# Reading a nanobody interface with phosphoribosyl-ATP pyrophosphatase

The target is phosphoribosyl-ATP pyrophosphatase from Methyloceanibacter, an enzyme of histidine biosynthesis. The site is mostly helical, with a few loop residues, and it mixes acidic side chains with lysines and tyrosines.

Target sequence: MSKNALDRLAATIRERRTEAADKSYTRQLLDDPIKSAKKVGEEGVEVAIAATAQDRNALLQESADLLYHFLVLLESRNIALDEVCEVLEQRMGTSGLARDKGPAG

The binder is a nanobody, a single antibody domain whose binding loops are CDR1, CDR2 and CDR3.

Starting nanobody: EVQLVESGGGLVQAGGSLRLSCAASGFTVSRRIMGWYRQAPGKQRVVVASITDDDTTKYPDSVKGRFTISRDNAKNTVYLQMNSLKPEDTAVYYCAKLDPVNENVVHWGQGTQVTVSS

Structure prediction before any mutation:
């Protein structure tokens, strides 16, 4: 479920590439990689604040905001979420595409 | 818990001005997309102003030049300055927090009535 939400969000962000910049905040972020990178840093700080000084709902909200901005940053640099996941799978010692628990292929 | 509480509505003569306030709690307005919407009797809610986290503002042509959205980050409050009011501006005005993915409203305020008499 949570993986599916991230995949759907990534697809939605990619779709925003074709929207007019004056109608889409996501498109504006995609066109401005420096701002997109800054937003990731800002939301990371907000997650840390929520985790140490705020309640559970605040942490959930800020975490969702961080994930959105992280996926926007990746898309702005033409990196698919699956590429990041492959790096993580290799670090965990799983060969190939670990998210495919079946036969390789 | 996200709350948006509007104030500043009322009765005003055509040509007059009002300033609406929207006090927010449960999140920081400076880091979000915020908007003002209005709903005239029998009509759907429509946006009249929006502001992004970097202070980019947007207005439909019907209010451009007359309405100004702003915020005071220290008070966690969003404002709508409405000048040169017309009877057509009569509506309930709503503060809104917008989602960045689709720019849809994810939280509404309770609304404040603005009535502009001719």
């Amino acid at each position: 479920m949570s993986k599916n939400a991230l995949d759907r969000l990534a697809a939605t962000i990619r779709e925003r590439r074709t929207e007019a910049a004056d109608k889409s905040y996501t498109r504006q972020l995609l066109d401005d990689p420096i701002k997109s990178a800054k937003k990731v840093g800002e939301e990371g700080v907000e997650v840390a604040i929520a985790a140490t000084a705020q309640d559970r709902n605040a942490l959930l909200q800020e975490s969702a905001d961080l994930l959105y901005h992280f996926l926007v940053l990746l898309e702005s640099r033409n990196i698919a979420l699956d590429e990041v996941c492959e790096v993580l799978e290799q670090r965990m010692g799983t060969s190939g595409l670990a998210r495919d628990k079946g036969p390789a292929g | 818990e996200v709350q948006l509480v509007e104030s500043g509505g009322g009765l005003v003569q055509a040509g007059g001005s009002l300033r609406l306030s929207c006090a927010a709690s449960g999140f920081t307005v400076s880091r979000r997309i915020m908007g003002w919407y209005r709903q005239a009797p029998g009509k759907q809610r429509v946006v009249v102003a929006s502001i992004t986290d970097d202070d980019t503002t947007k207005y439909p042509d019907s209010v451009k030049g007359r309405f100004t959205i702003s915020r005071d980050n220290a008070k966690n409050t969003v404002y709508l300055q409405m000048n040169s009011l017309k009877p057509e501006d009569t509506a309930v005005y709503y503060c809104a927090k917008l989602d960045p993915v689709n720019e849809n409203v994810v939280h509404w305020g309770q609304g404040t009535q603005v009535t502009v008499s001719s």

Residues are numbered sequentially along each chain, with no antibody numbering scheme. Every structure and every change in binding described here is computed rather than measured.

In the starting model, CDR1 meets the target's acidic residues, CDR2 reaches target K35 and K39, and CDR3 lies against target L9, R16 and Y68. All three loops touch target Y25. Each candidate is made from the running best and compared with it, beginning with this design.

## 1. D54->G/N102->M

D54->G/N102->M is predicted to be harmless but no help, so the start remains the running best. Binder D54 in CDR2 gives up a salt bridge to target K35, and binder N102 in CDR3 gives up a hydrogen bond to target R16. Their replacements only graze those partners, which suggests that neither polar link is essential.

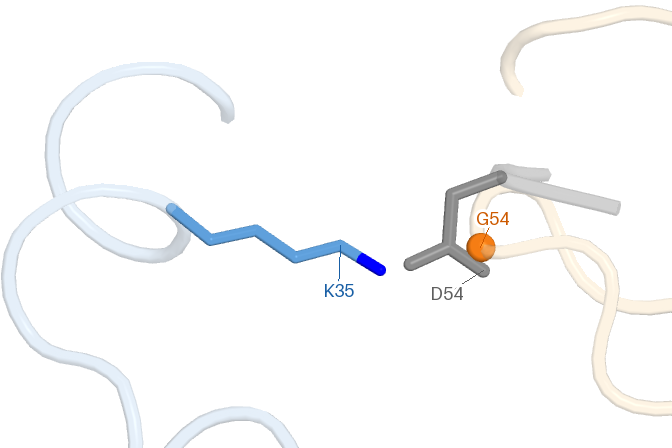
D54->G beside target K35, with the old side chain in gray, the new residue in orange and the target's residues in blue. Each close-up shows one of several predicted models, with close polar atoms joined by dashes; the text goes by what most predictions agree on, which may be fewer bonds.

## 2. R32->K/N102->W

Predicted binding is weaker with R32->K/N102->W. Binder R32 in CDR1 forms salt bridges with target E43, E62 and D65. Lysine keeps the charge with a shorter reach, while tryptophan adds bulk near target R16. The model cannot place this candidate reliably, and either edit could be responsible.

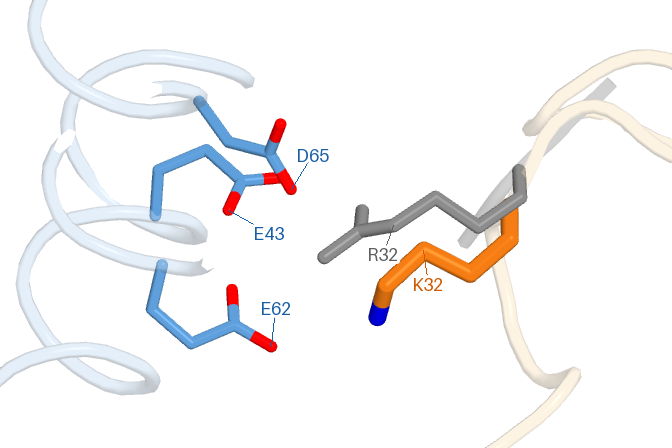
R32->K with target E43, E62 and D65.

## 3. I33->W/D54->G

I33->W/D54->G is predicted to be very harmful. Binder I33 in CDR1 normally rests against target Y25, and no dependable structure emerges for the variant. Since glycine at binder position 54 is tolerated in candidate 1, suspicion falls on the tryptophan.

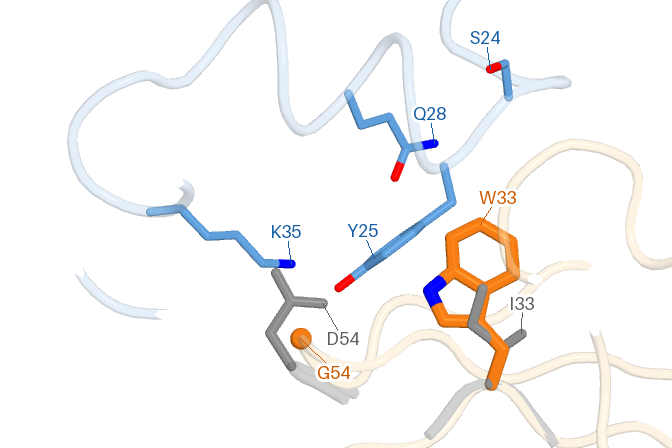
I33->W/D54->G laid onto the earlier design's pose, with target S24, Y25, Q28 and K35.

## 4. R32->Y/E103->H

With R32->Y/E103->H, predicted binding is far weaker. Tyrosine cannot make the salt bridges of binder R32. Histidine replaces binder E103 in CDR3, which lies against target Y25 and hydrogen-bonds to its backbone. The new arrangement is uncertain, and the effects of the edits cannot be separated.

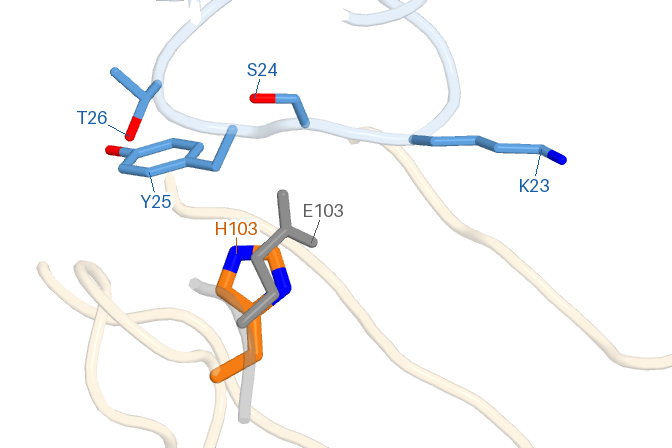
E103->H with target K23, S24, Y25 and T26.

## 5. T52->N/E103->W

T52->N/E103->W greatly weakens predicted binding. Binder T52 in CDR2 and binder E103 both touch target Y25. Making one more polar and the other much larger may spoil the fit around that ring, though there is no trustworthy pose to confirm it.

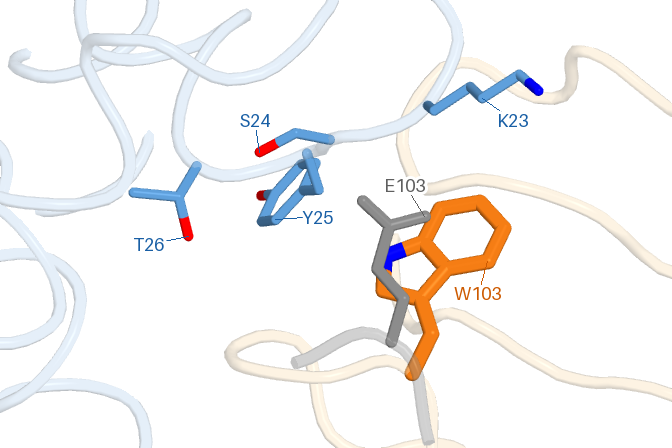
E103->W beside the target stretch from K23 to T26.

## 6. R32->V/D99->E

R32->V/D99->E is predicted to be helpful, and both edits enter the running best. Valine drops the arginine's salt bridges to target E43, E62 and D65 and finds no lasting contact of its own. Binder position 99, in CDR3, has none before or after.

The contacts do not explain this gain. In general, though, a salt bridge must repay the cost of pulling charges out of water, so it can be worth less than it looks.

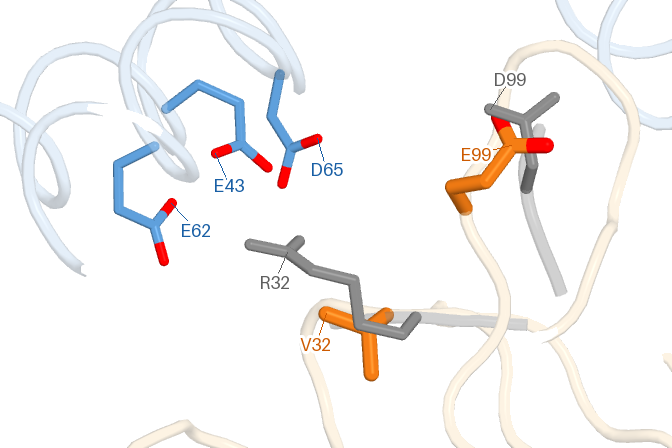
R32->V/D99->E with target E43, E62 and D65.

## 7. R31->N/P100->L

Predicted binding weakens with R31->N/P100->L. Binder R31 in CDR1 has a salt bridge and packing with target E46, plus a backbone hydrogen bond to target K39. Asparagine offers only a hydrogen bond to E46.

In CDR3, leucine keeps the proline's packing against target Y25 and Y68 and also reaches D65 and H69. However, target Y68 loses its hydrogen bond to the binder backbone and its contact with binder V101. Either edit may contribute to the decline.

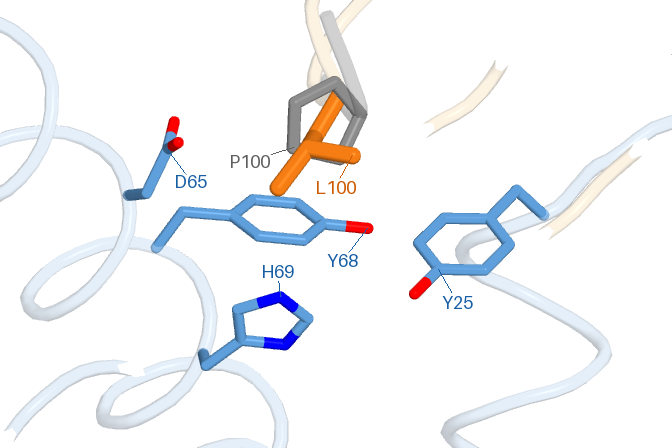
P100->L among target Y25, D65, Y68 and H69.

## 8. P100->N/E103->G

P100->N/E103->G is predicted to be strongly harmful. It removes the proline that sits against target Y25 and Y68, along with the glutamate that bonds to the Y25 backbone. The binder's placement becomes unclear. Losing a proline and adding a glycine could leave CDR3 too flexible.

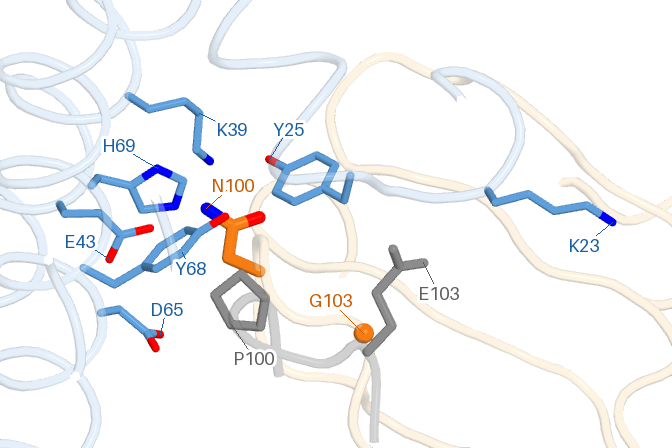
P100->N/E103->G laid onto the earlier design's pose, with target residues including Y25, D65 and Y68.

## 9. D53->E/V101->W

Predicted binding is much weaker for D53->E/V101->W. Binder D53 in CDR2 hydrogen-bonds to target Y25 and pairs with target K35 and K39, while binder V101 nestles against target L9 and Y68. Both replacements are larger, so crowding is plausible, but the model settles on no clear structure.

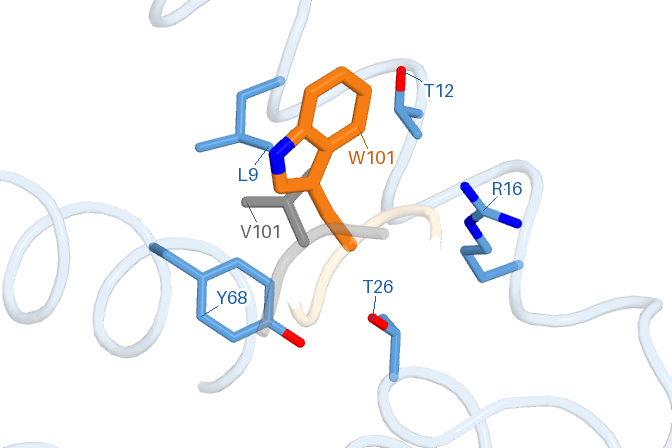
V101->W with target L9, T12, R16, T26 and Y68.

## 10. I33->W

On its own, I33->W is predicted to be very harmful. Isoleucine leans on target Y25, and with tryptophan the complex again cannot be modelled with confidence. This supports the suspicion from candidate 3: the space beside Y25 probably cannot take so large a ring.

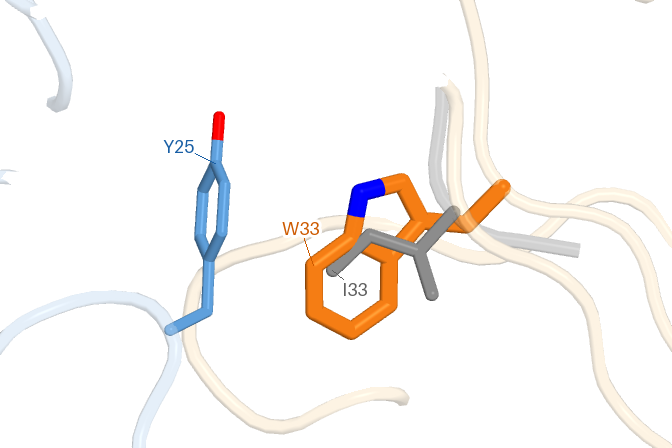
I33->W next to target Y25.

## 11. V32->H/E103->F

V32->H/E103->F gives stronger predicted binding and becomes the running best. Where valine had no stable partner, binder H32 lies against target E46 and E62 and hydrogen-bonds to E62. Binder F103 trades a hydrogen bond to the backbone of target Y25 for packing against that residue. Elsewhere, binder P100 gains contact with target D65, and binder D53 loses its salt bridge to target K35.

A hydrogen-bond donor suits an acidic patch, and an aromatic ring suits a tyrosine, so either edit or both may account for the gain.

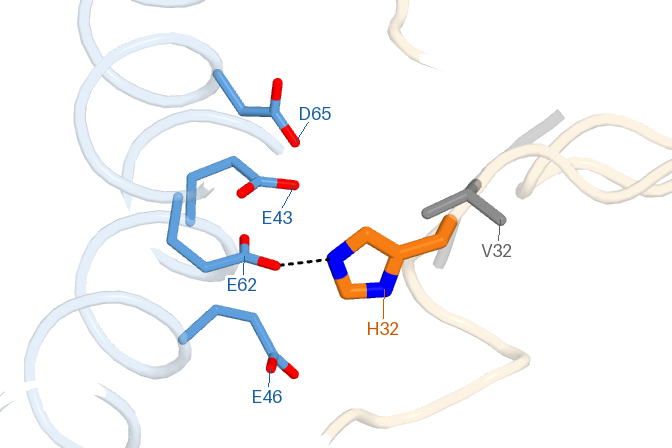
V32->H with target E43, E46, E62 and D65.

## 12. V101->L

V101->L is predicted to be helpful and is carried into the running best. Like valine, leucine touches target L9 and Y68 while its backbone hydrogen-bonds to target R16.

The new contacts appear in other loops. The backbone of binder T28 bonds to target E46, binder R31 meets target V45, and binder D53 recovers its salt bridge to target K35. The slightly longer side chain may fill its hydrophobic spot in a way that seats the whole nanobody better.

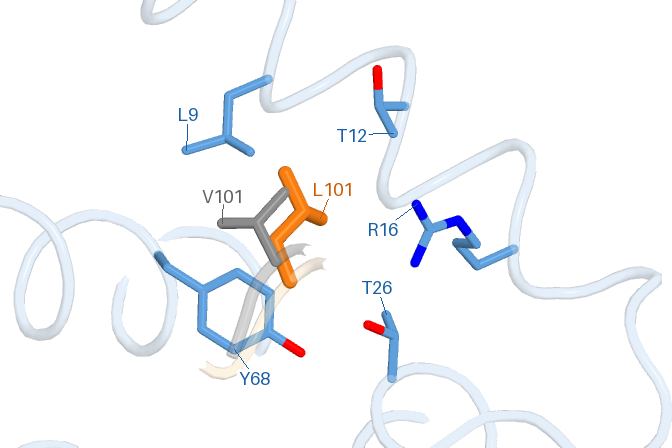
V101->L with target L9, T12, R16, T26 and Y68.

## 13. K58->A/N102->V

K58->A/N102->V leaves predicted binding far weaker. Binder K58 in CDR2 hydrogen-bonds to the backbone of target D22, and binder N102 to target R16. Neither new side chain can do that. Yet candidate 1 loses the R16 bond harmlessly, and without a reliable structure the cause stays open.

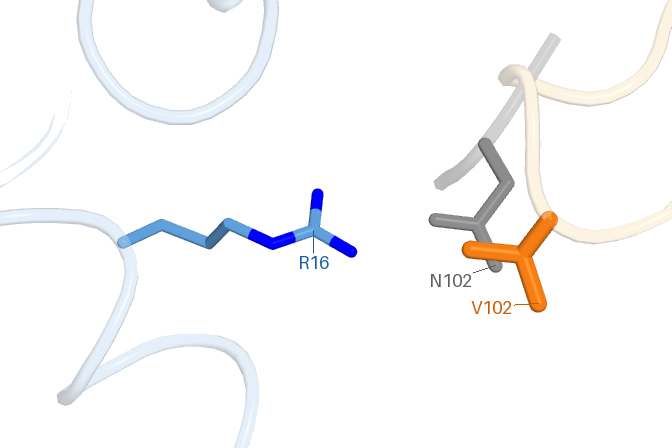
N102->V laid onto the earlier design's pose, beside target R16.

## 14. F27->K

F27->K is predicted to be harmful. Binder F27 in CDR1 only brushes target E46 and E62, whereas lysine forms a salt bridge with E62 and a hydrogen bond to target Q54. Binder G26 and K97 also gain links, to target Q54 and D65 respectively.

In exchange, binder T28 loses its hydrogen bonds to target E46, and binder R31 leaves target V45. The new polar contacts seem to come at the cost of a better CDR1 arrangement.

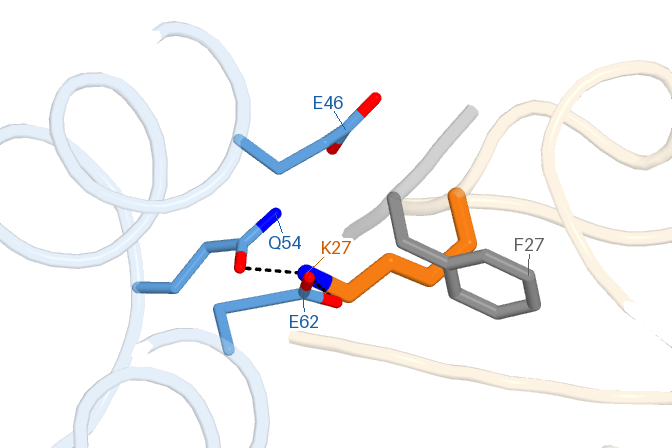
F27->K with target E46, Q54 and E62.

## 15. V29->A/H32->Y

With V29->A/H32->Y, predicted binding is weaker. Binder position 29 has no persistent target contact in either form. Tyrosine at 32 keeps the hydrogen bond and packing with target E62 but no longer lies against E46. As in candidate 14, binder T28 lets go of target E46, and binder R31 of target V45.

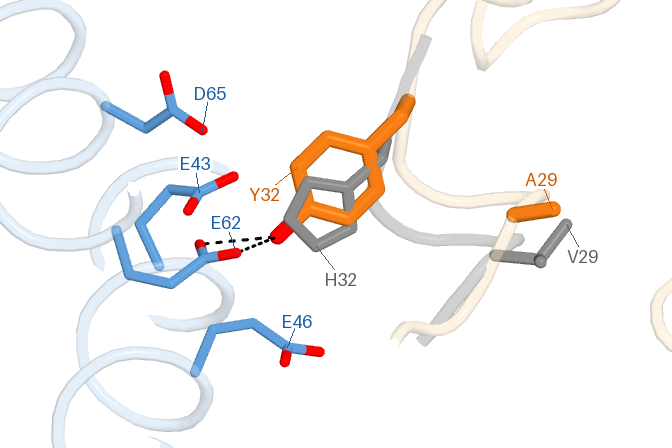
V29->A/H32->Y with target E43, E46, E62 and D65.

## 16. H32->Y

H32->Y alone is predicted to be harmful. Tyrosine reproduces the histidine's contacts with target E46 and E62, and the backbone of binder G26 gains a bond to target Q54. Once more, however, the links from binder T28 to target E46 and from binder R31 to target V45 disappear. The larger ring probably nudges CDR1 out of its preferred seat.

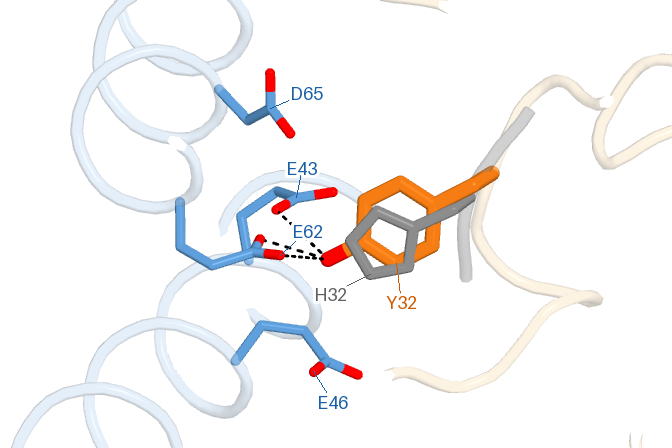
H32->Y among target E43, E46, E62 and D65.

## 17. D54->G

D54->G leaves predicted binding essentially unchanged, and the running best keeps its aspartate. Glycine gives up the packing and salt bridge with target K35. Binder D53 also loses its bridge to that lysine, and binder K58 its bond to target D22. These links appear to add little, perhaps because water replaces them readily.

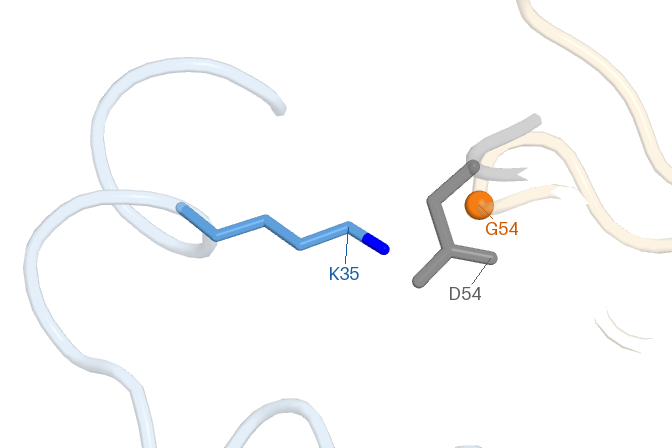
D54->G beside target K35.

## 18. P100->Q/N102->L

P100->Q/N102->L is predicted to be highly harmful. Binder P100 fits against target Y25, D65 and Y68, and binder N102 bonds to target R16. The variant's contacts cannot be read with confidence. A need for proline's compact, rigid ring would fit candidates 7 and 8 too, although each includes another edit.

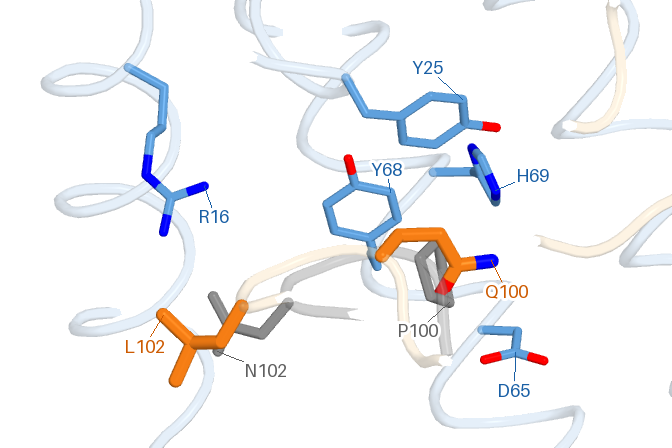
P100->Q/N102->L with target R16, Y25, D65, Y68 and H69.

## 19. P100->W/N102->Q

Predicted binding is far weaker with P100->W/N102->Q. Tryptophan keeps the proline's partners, reaches target K39 and H69, and hydrogen-bonds to H69. Glutamine preserves the bond to target R16, which binder L101 now also rests against.

Meanwhile, binder T28 loses its backbone bond to target E46, and binder R31 its packing against target V45 and E46. Bulk in CDR3 may be levering CDR1 away.

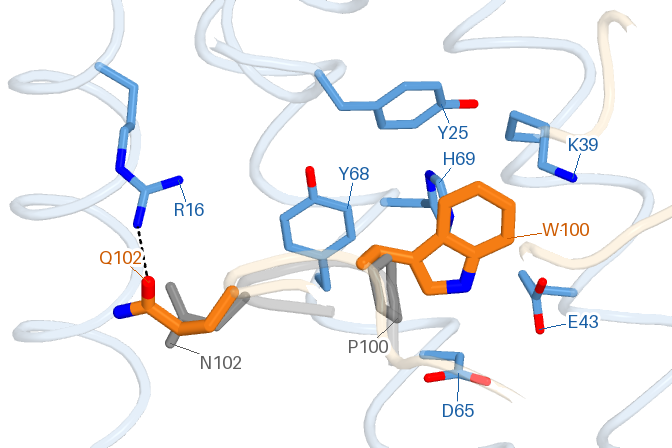
P100->W/N102->Q with target residues including R16, Y25, K39, Y68 and H69.

## The best design and what the target wants

Candidate 12 is the best overall, with far stronger predicted binding than the start. It differs from the start by R32->H/D99->E/V101->L/E103->F, and its interface is modelled with confidence.

Final nanobody: EVQLVESGGGLVQAGGSLRLSCAASGFTVSRHIMGWYRQAPGKQRVVVASITDDDTTKYPDSVKGRFTISRDNAKNTVYLQMNSLKPEDTAVYYCAKLEPLNFNVVHWGQGTQVTVSS

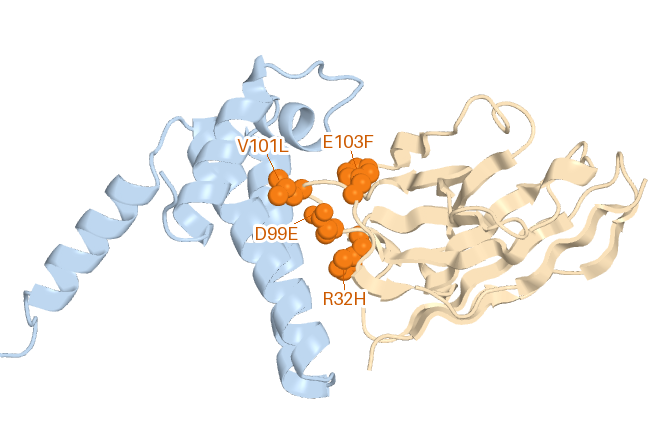
The whole final complex, with the target in pale blue, the binder in pale orange and the side chains that differ from the start as orange spheres.

The predictions favor a close fit around target Y25, supplied by binder I33, T52, P100 and F103, with a hydrogen bond from binder D53. Against target L9 and Y68, they favor a medium-sized hydrophobic side chain at binder position 101. Leucine there is the only gain traced to a single edit.

Along the acidic patch, the favored arrangement has binder H32 bonding to target E62, binder T28 bonding to target E46, and binder R31 pairing with E46 while lying across target V45. A permanent positive charge at binder position 32 appears unnecessary, as do the salt bridge from binder D54 and the hydrogen bond from binder N102.

In the binder, the predictions argue against tryptophan at 33, tyrosine at 32 and lysine at 27. They also favor keeping P100, though that evidence comes only from paired edits. Above all, they disfavor gaining local contacts at the expense of CDR1's hold on target V45 and E46.